# Minibinder variants against the RuvABC endonuclease subunit

The target was the endonuclease subunit of the Holliday junction resolvasome RuvABC from Marinobacterium, or possibly one domain of it.

Target sequence: MSLIIGIDPDSKKSGIGIFQDGKLVDLKTMDFFDLQEWTIEQHQAGAHFAVEDVQANKATYGRKIQRGSRQKEQAQMNCISQKVGRVKHSAELIVMWLERIGASYTLVKPLGGTAKAAKRKADLFKKMTGWEGRSSEDTRDAAMLALSVTRRQQRAKA

Starting binder sequence: GIRRAIEELGKIMEKYMKAVAHTPEQRLIVRDLRRALSKLKKAKSPKEKIKIMIEILIFLLQEDIDTIEAKALDEETVERVVKLIDRLERMSQ

Modelled complex:
């Protein structure tokens, strides 16, 4: 019996995907304050959390920017870097909180191309998870994190 | 028909297995795929073959999210898998 919860960190509302006994049963989003309260409840229910390892992201260099003056290109890179920093900080806060409450968690390295395709294509996500309800890119990302850990745990028991 | 679907599945499987046979965890995936292929060979009806092929393709997608730093399924191949699943589902109606 397993409860695996994927968390896709965000500065405003993190994506949440819930697998119960290997099946995707819920998708939702939460800000950090709701997440604090909710994760205590899920920890008490025996949840394992799968959180994206945002520190494992390779780089921001190579991201596309609009061509222009040197100052314009630098400003675009600064904006991208601030955005990445906000997500990294949100992820750090989530992990610090999970550690503080004694919750079990795994940091999941950035997932491969199939997970990215499922993020963009809800039909593919449905084929992979059986999910019949509404979904968004953020909740699909969170569900892929949980699916990754679910599959790892199933293989470890084999 | 079904023969062409089996051929396309074979091409996808060959590509995947070459990419994911390097770690103990990946070898477990390959073991499960070989068992599924054996079930496919034993299947006696087209309807059963179609069901097994769909199961194999969904399994590949599910496992590709976890194990693939070596890029076993690029975007083109993922699209081929999705199209093949759709085709097989139509054939089973």
């Amino acid at each position: 019996m397993s409860l695996i919860i994927g968390i896709d960190p965000d500065s405003k509302k993190s994506g949440i995907g819930i697998f119960q006994d290997g099946k995707l049963v819920d998708l939702k989003t939460m800000d950090f304050f709701d997440l604090q309260e909710w994760t205590i409840e899920q920890h008490q229910a025996g949840a394992h959390f799968a959180v994206e390892d945002v520190q494992a992201n390779k780089a921001t260099y190579g991201r596309k920017i609009q061509r222009g003056s040197r100052q314009k290109e630098q400003a675009q890179m600064n904006c991208i870097s601030q955005k990445v920093g906000r997500v990294k900080h949100s992820a750090e806060l989530i992990v610090m909180w999970l550690e503080r409450i004694g919750a079990s968690y795994t940091l999941v390295k950035p997932l491969g191309g199939t997970a990215k395709a499922a993020k963009r294509k809800a039909d593919l996500f449905k084929k992979m998870t059986g999910w019949e309800g509404r979904s968004s890119e953020d909740t699909r990302d969170a569900a892929m994190l949980a699916l990754s850990v679910t599959r790892r745990q199933q293989r470890a028991k084999a | 028909g079904i023969r062409r679907a089996i051929e396309e599945l074979g091409k996808i499987m060959e590509k995947y297995m070459k990419a994911v046979a390097h770690t103990p965890e990946q070898r477990l995936i390959v073991r499960d795929l070989r068992r599924a292929l054996s079930k496919l060979k034993k299947a006696k009806s087209p309807k059963e073959k179609i069901k097994i092929m769909i199961e194999i393709l969904i399994f590949l997608l599910q496992e590709d999210i976890d194990t693939i730093e070596a890029k076993a399924l690029d975007e083109e191949t993922v699209e081929r898998v999705v199209k093949l699943i759709d085709r097989l589902e139509r054939m089973s109606q």

All structures were modelled, and each gain, loss or preservation of binding was assessed by computation rather than experiment.

## 1. L28M, D64P and E89L

The starting binder served as the first reference, the best design so far against which a variant was compared. Its Leu28, in helix 2, grazed target Arg155. Asp64, in helix 3, lay against target Thr114 and hydrogen-bonded to it, and Glu89, in helix 4, formed a salt bridge with target Lys127.

Predicted affinity fell sharply with the three swaps, and none was kept. The model could not place the variant reliably, so its contacts were unknown. Proline lacks both the carboxylate and the backbone NH of aspartate and may have distorted helix 3, while leucine could not pair with lysine. The separate effects were unresolved.

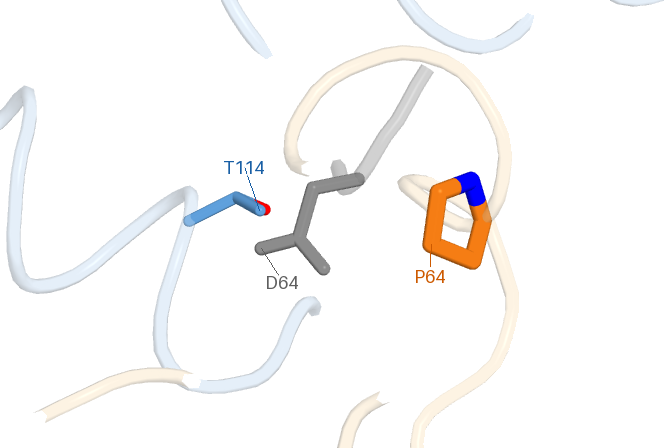
D64P beside target Thr114, with the old side chain in gray, the new one in orange and target residues in blue. Only one of the repeated predictions is pictured each time, with dashes for its possible hydrogen bonds; the text counts only contacts that most of the models share.

## 2. E25D and I65V

Both swaps shortened a binder side chain. Glu25, in helix 2, only brushed target Arg155, whereas Ile65, in helix 3, nestled among target Thr114, Ala115, Met128, Met144 and Ser148.

Predicted binding was greatly improved, and this variant became the reference. Asp25 formed a salt bridge with target Arg155, and Val65 contacted just Ala115 and Ser148. Binder Leu28 settled against Arg155, and binder Arg31 hydrogen-bonded to the target backbone at Arg155 and Ala158, although some contacts with target Thr114 and Leu124 were lost. The shorter side chains may have let helix 2 sit closer, but neither swap was tested alone.

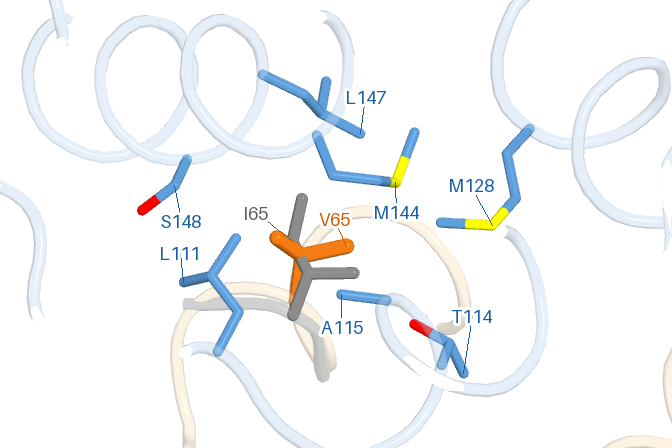
I65V among target Leu111, Thr114, Ala115, Met128, Met144, Leu147 and Ser148.

## 3. L28E and L61T

Binder Leu28 now rested on target Arg155. Leu61, in helix 3, lay against target Leu124 and Met128, and its backbone hydrogen-bonded to target Thr114.

By the model, the variant was much less likely to bind, and the reference stood. Glu28 found no lasting partner despite the nearby arginine, and Thr61 touched target Thr114 and Met128 but not Leu124. The binder shifted, making new contacts through helices 3 and 4 while its Asp25, Ile29 and Arg31 lost interactions with target Arg155. Both swaps replaced leucine with a polar residue, so lost hydrophobic packing was a plausible cause.

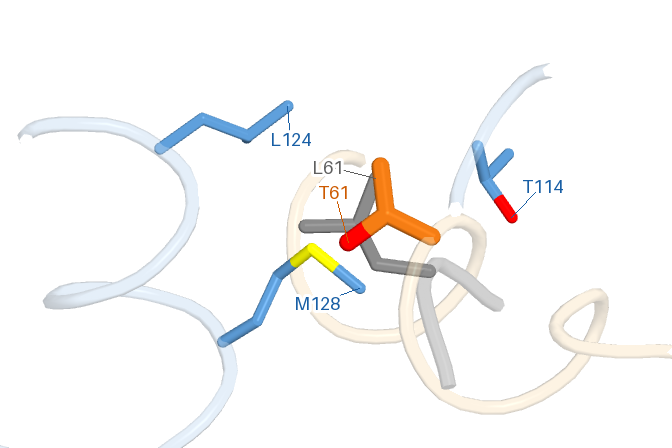
L61T with target Thr114, Leu124 and Met128.

## 4. E79D

This swap shortened Glu79, in binder helix 4, which had only marginal contact with target Lys121 in the reference.

Predicted binding was essentially unchanged, and Glu79 was retained. Asp79 was equally peripheral to the target lysine. With the charge preserved and the contact weak, side-chain length apparently mattered little.

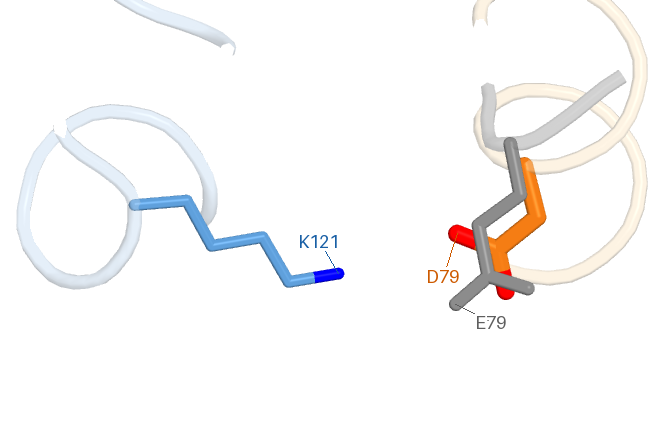
E79D near target Lys121.

## 5. L28I

Binder Leu28, which leaned on target Arg155, was exchanged for its β-branched isomer.

Predicted affinity held about level, and the swap was not carried forward. Ile28 made the same contact, suggesting that either residue could cover the aliphatic stem of the arginine. Binder Arg31 lost its hydrogen bonds to the target backbone, while Leu61 and Asp64 rearranged their contacts with target Thr114, with no clear net effect.

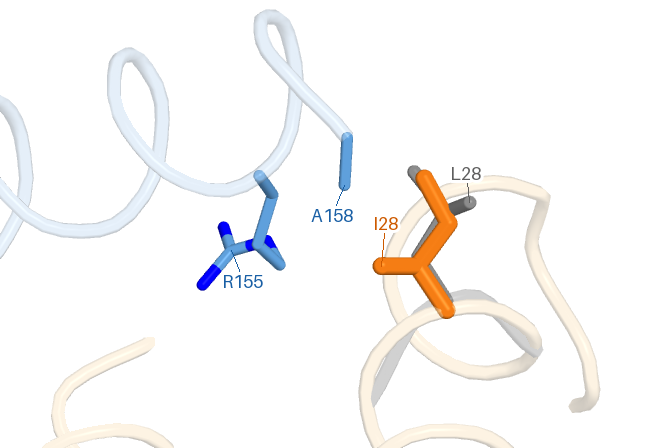
L28I with target Arg155 and Ala158.

## 6. L61S and D66F

Binder Leu61 covered target Leu124 and Met128. Asp66, in the loop after helix 3, hydrogen-bonded to target Ser148 and formed salt bridges with Arg152 and Arg155.

Predicted binding was reduced, and both swaps were discarded. Ser61 kept the backbone hydrogen bond to target Thr114 and touched Met128, but did not reach Leu124. Phe66 lay against target Arg151, Arg152 and Arg155, while binder Asp25, Leu28 and Arg31 lost interactions with Arg155. Aromatic packing may have been a poor substitute for charge pairing, although the smaller residue at position 61 could also have contributed.

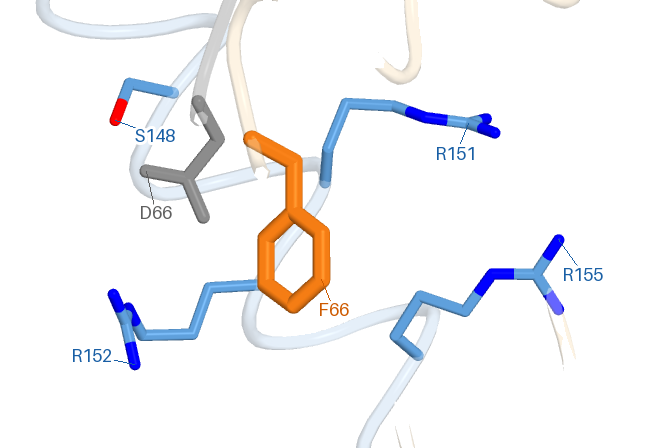
D66F with target Ser148, Arg151, Arg152 and Arg155.

## 7. R31E, V65I and I68E

Binder Arg31, in helix 2, hydrogen-bonded to the target backbone at Arg155 and Ala158. Val65 touched target Ala115 and Ser148, and the loop residue Ile68 rested on target Pro110 and Leu111.

A large drop in predicted affinity left the reference in place. Neither glutamate held a stable contact, and binder Asp25 lost its salt bridge. Ile65 reached target Thr114, Ala115, Leu147 and Ser148 and made a backbone hydrogen bond with Gly112. Glutamate could neither donate hydrogen bonds like arginine nor pack like isoleucine, so adding acids was apparently not enough, even on this basic target.

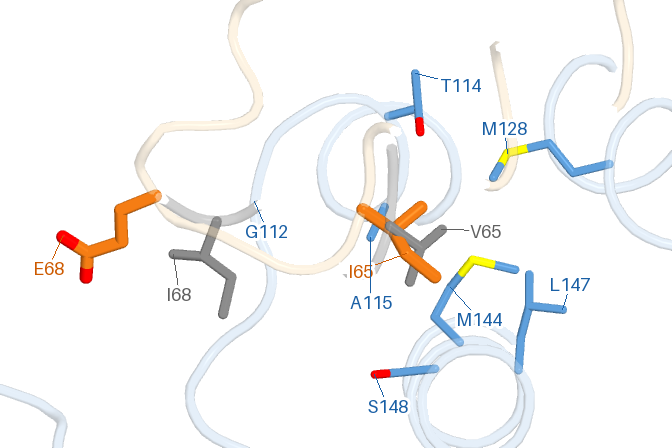
V65I and I68E with target Gly112, Thr114, Ala115, Met128, Met144, Leu147 and Ser148.

## 8. L28S, E63I and V65I

In the reference, Leu28 contacted target Arg155, and Val65 contacted target Ala115 and Ser148. Glu63, in binder helix 3, formed salt bridges with both Arg151 and Arg155 of the target.

The model rated this variant far less likely to bind, and it was dropped. Ser28 had no persistent contact, Ile63 merely skimmed target Arg151, and Ile65 lay against target Thr114, Met128, Leu147 and Ser148. The binder moved, and its Ile29 and Arg31 lost interactions with target Arg155. Removing both charge pairing and nonpolar cover probably loosened the hold on that arginine, which the broader contacts of Ile65 did not offset.

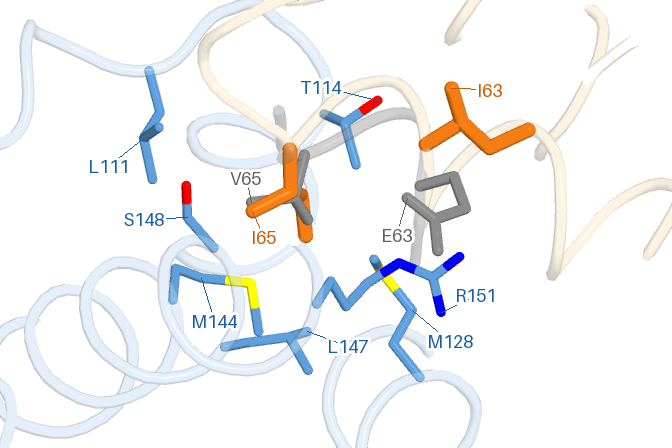
V65I and E63I with target Leu111, Thr114, Met128, Met144, Leu147, Ser148 and Arg151.

## 9. Q62P and V65L

Both swaps fell in binder helix 3. Gln62 hydrogen-bonded to the backbone of target Met128 and lay against Leu147 and Arg151, while Val65 sat by target Ala115 and Ser148.

Predicted binding was severely reduced, and the reference was kept. No dependable binding arrangement emerged. Proline would have removed the side-chain hydrogen bond and could have kinked the helix, and leucine may have crowded the space that valine occupied.

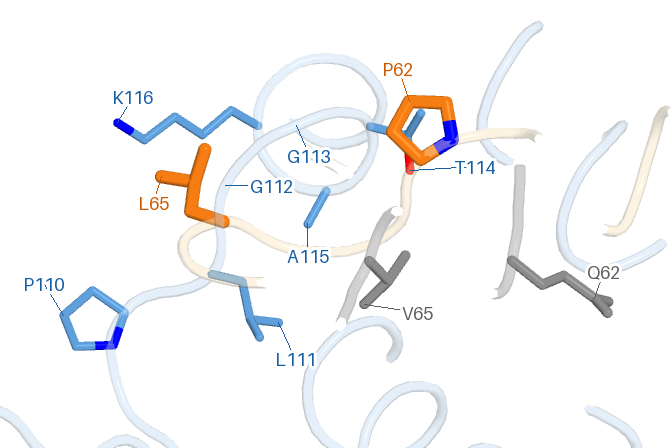
V65L and Q62P, with the variant overlaid on the reference pose, near target Pro110 through Lys116.

## 10. I58V

This swap removed one carbon from Ile58, in binder helix 3, which lay at the fringe of target Lys127 and Met128.

Predicted affinity rose, and the variant became the new reference. Val58 touched the same target residues just as lightly. The gain belonged to this swap alone, but the contacts did not explain it.

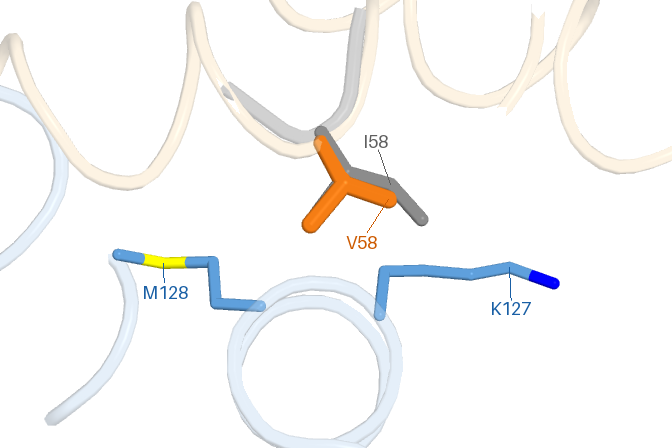
I58V near target Lys127 and Met128.

## 11. Q62F and V82T

Binder Gln62 hydrogen-bonded to the backbone of target Met128 and contacted Leu147 and Arg151. Val82, in helix 4, made only glancing contact with target Leu124 and Lys127.

The variant was much less likely to bind, by the model, and neither swap was adopted. Its position on the target was too uncertain to assign contacts. Phenylalanine, like proline earlier, could not supply the glutamine's hydrogen bond, which suggested a role for that bond. A contribution from Thr82 could not be excluded.

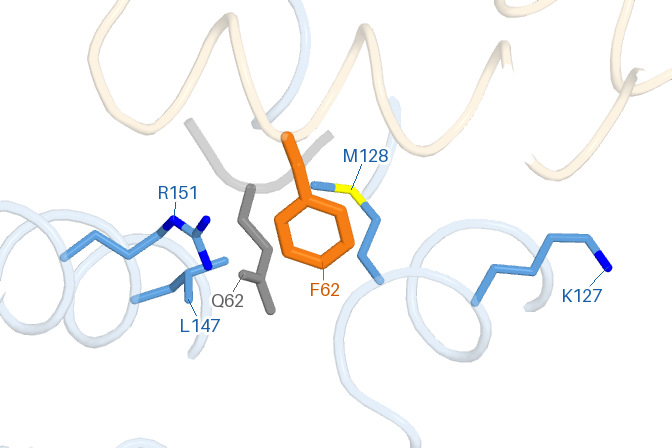
Q62F with target Lys127, Met128, Leu147 and Arg151.

## 12. T67P, V78I and V82D

Binder Thr67, in the loop after helix 3, had no consistent target contact. In helix 4, Val78 rested on target Leu124, and Val82 lightly touched Leu124 and Lys127.

Predicted binding was improved, and all three swaps passed into the reference. Asp82 formed salt bridges with target Lys121 and Lys127 while lying against Leu124. Ile78 contacted target Thr114, and Pro67 grazed Gly112. Binder Leu61 and Asp64 regained side-chain contacts with Thr114, and Val65 traded target Ala115 for Met144. The new charge pairing was a plausible source of the gain, and proline may have stiffened the loop, but no swap was isolated.

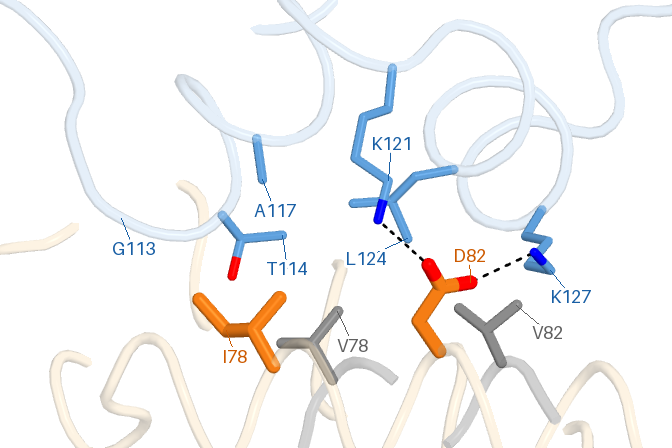
V78I and V82D with target Gly113, Thr114, Ala117, Lys121, Leu124 and Lys127.

## 13. I29Y

An aromatic residue replaced Ile29, in binder helix 2, which lay against target Arg155.

Predicted affinity fell, so Ile29 stayed. Despite its size, Tyr29 scarcely reached the arginine. Tyrosine can stack on a guanidinium group, but the geometry here seemed better suited to a compact aliphatic side chain.

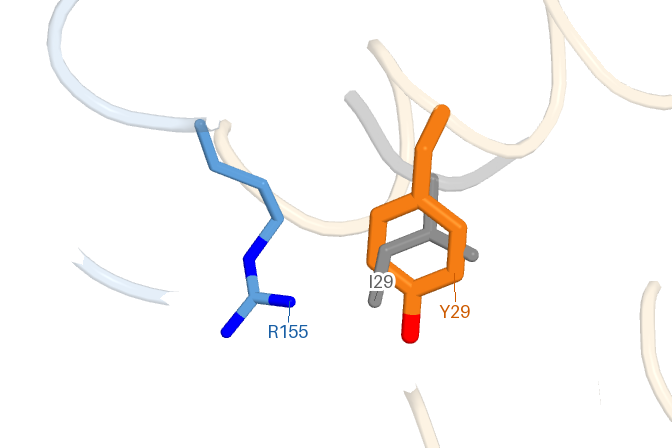
I29Y beside target Arg155.

## 14. D66E and E69P

Both swaps lay in the binder loop after helix 3. Asp66 formed a salt bridge with target Arg152, whereas Glu69 had no regular partner on the target.

Predicted binding was strongly reduced, and the variant was set aside. The model gave no trustworthy complex. Because Glu66 preserved the charge, its extra length may have misplaced the carboxylate, or Pro69 may have forced the loop into an unsuitable shape.

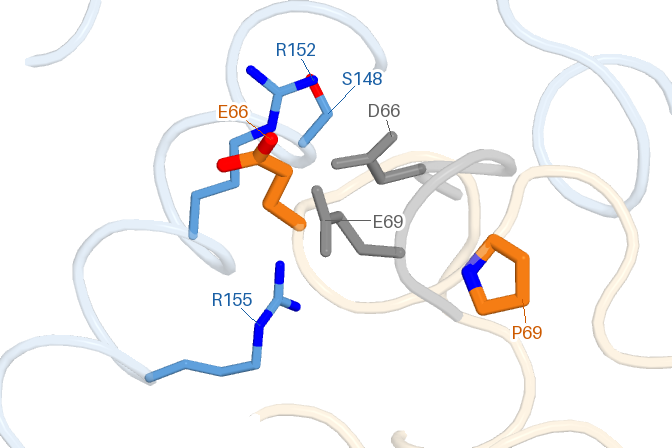
D66E and E69P, with the variant overlaid on the reference pose, near target Ser148, Arg152 and Arg155.

## 15. V58L and I85L

Binder Val58 was only just in contact with target Lys127 and Met128, while Ile85, in helix 4, rested against Lys127.

The model judged the variant less likely to bind, and the reference was unchanged. Leu58 now pressed on target Lys127, and Leu85 largely withdrew from it. Binder Arg31 lost target Ala158, and Val65 moved from target Met144 toward Thr114 and Ala115. Together with I58V, this suggested that a small residue suited position 58, although I85L could also have caused the decline.

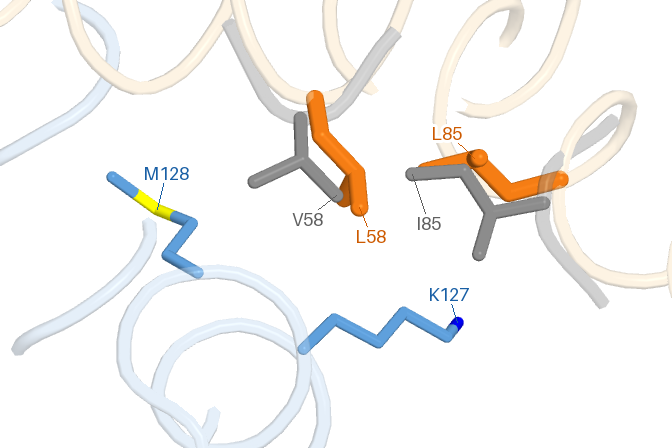
V58L and I85L near target Lys127 and Met128.

## Final design and the target's preferences

The best design was variant 12, which carried E25D, I58V, I65V, T67P, V78I and V82D. Its predicted binding was far better than that of the starting binder, and its interface was modelled with confidence.

Final binder sequence: GIRRAIEELGKIMEKYMKAVAHTPDQRLIVRDLRRALSKLKKAKSPKEKIKIMIEILVFLLQEDVDPIEAKALDEETIERVDKLIDRLERMSQ

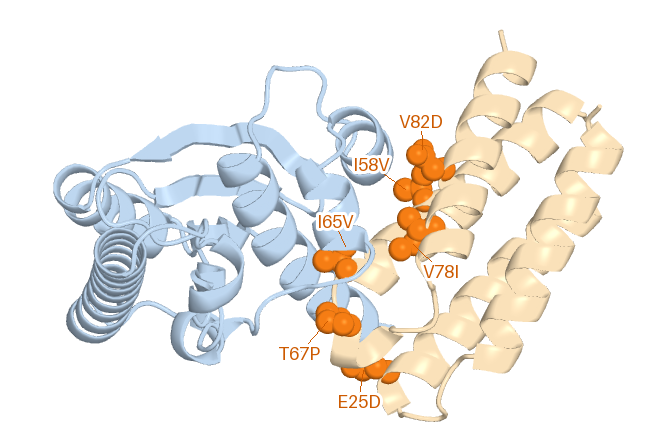
The final complex, with the target in pale blue, the binder in pale orange and side chains that differed from the start as orange spheres.

The predictions favored a binder with compact nonpolar residues at the center and well-placed acids around them. Binder Leu61 covered target Thr114 and Met128, Val65 met target Met144, Leu147 and Ser148, and Ile78 also contacted Thr114. Alongside them, binder Gln62 hydrogen-bonded to the backbone of target Met128, and Asp64 to target Thr114.

The target's arginines at 151, 152 and 155 paired with binder Glu63 and Asp66. Target Arg155 also favored aliphatic cover, from leucine or isoleucine at binder position 28 and isoleucine at 29, while binder Arg31 held the backbone of target Ala158. Asp25 arrived with the largest predicted gain, although its salt bridge was not among the final contacts. Along helix 4, binder Glu75, Glu79, Asp82 and Asp86 matched target Arg120, Lys121 and Lys127, with Ile85 also resting on Lys127.

In single swaps, the predictions preferred valine to isoleucine at binder position 58, tolerated aspartate at 79 and disfavored tyrosine at 29. Evidence from combined swaps was less certain. It argued against proline at 62, 64 or 69, phenylalanine at 62, polar residues at 28 or 61, and residues larger than valine at 65. It also disfavored removing the acids at 63 or 66, or introducing acids at 31 or 68, where the target offered backbone and nonpolar surface instead.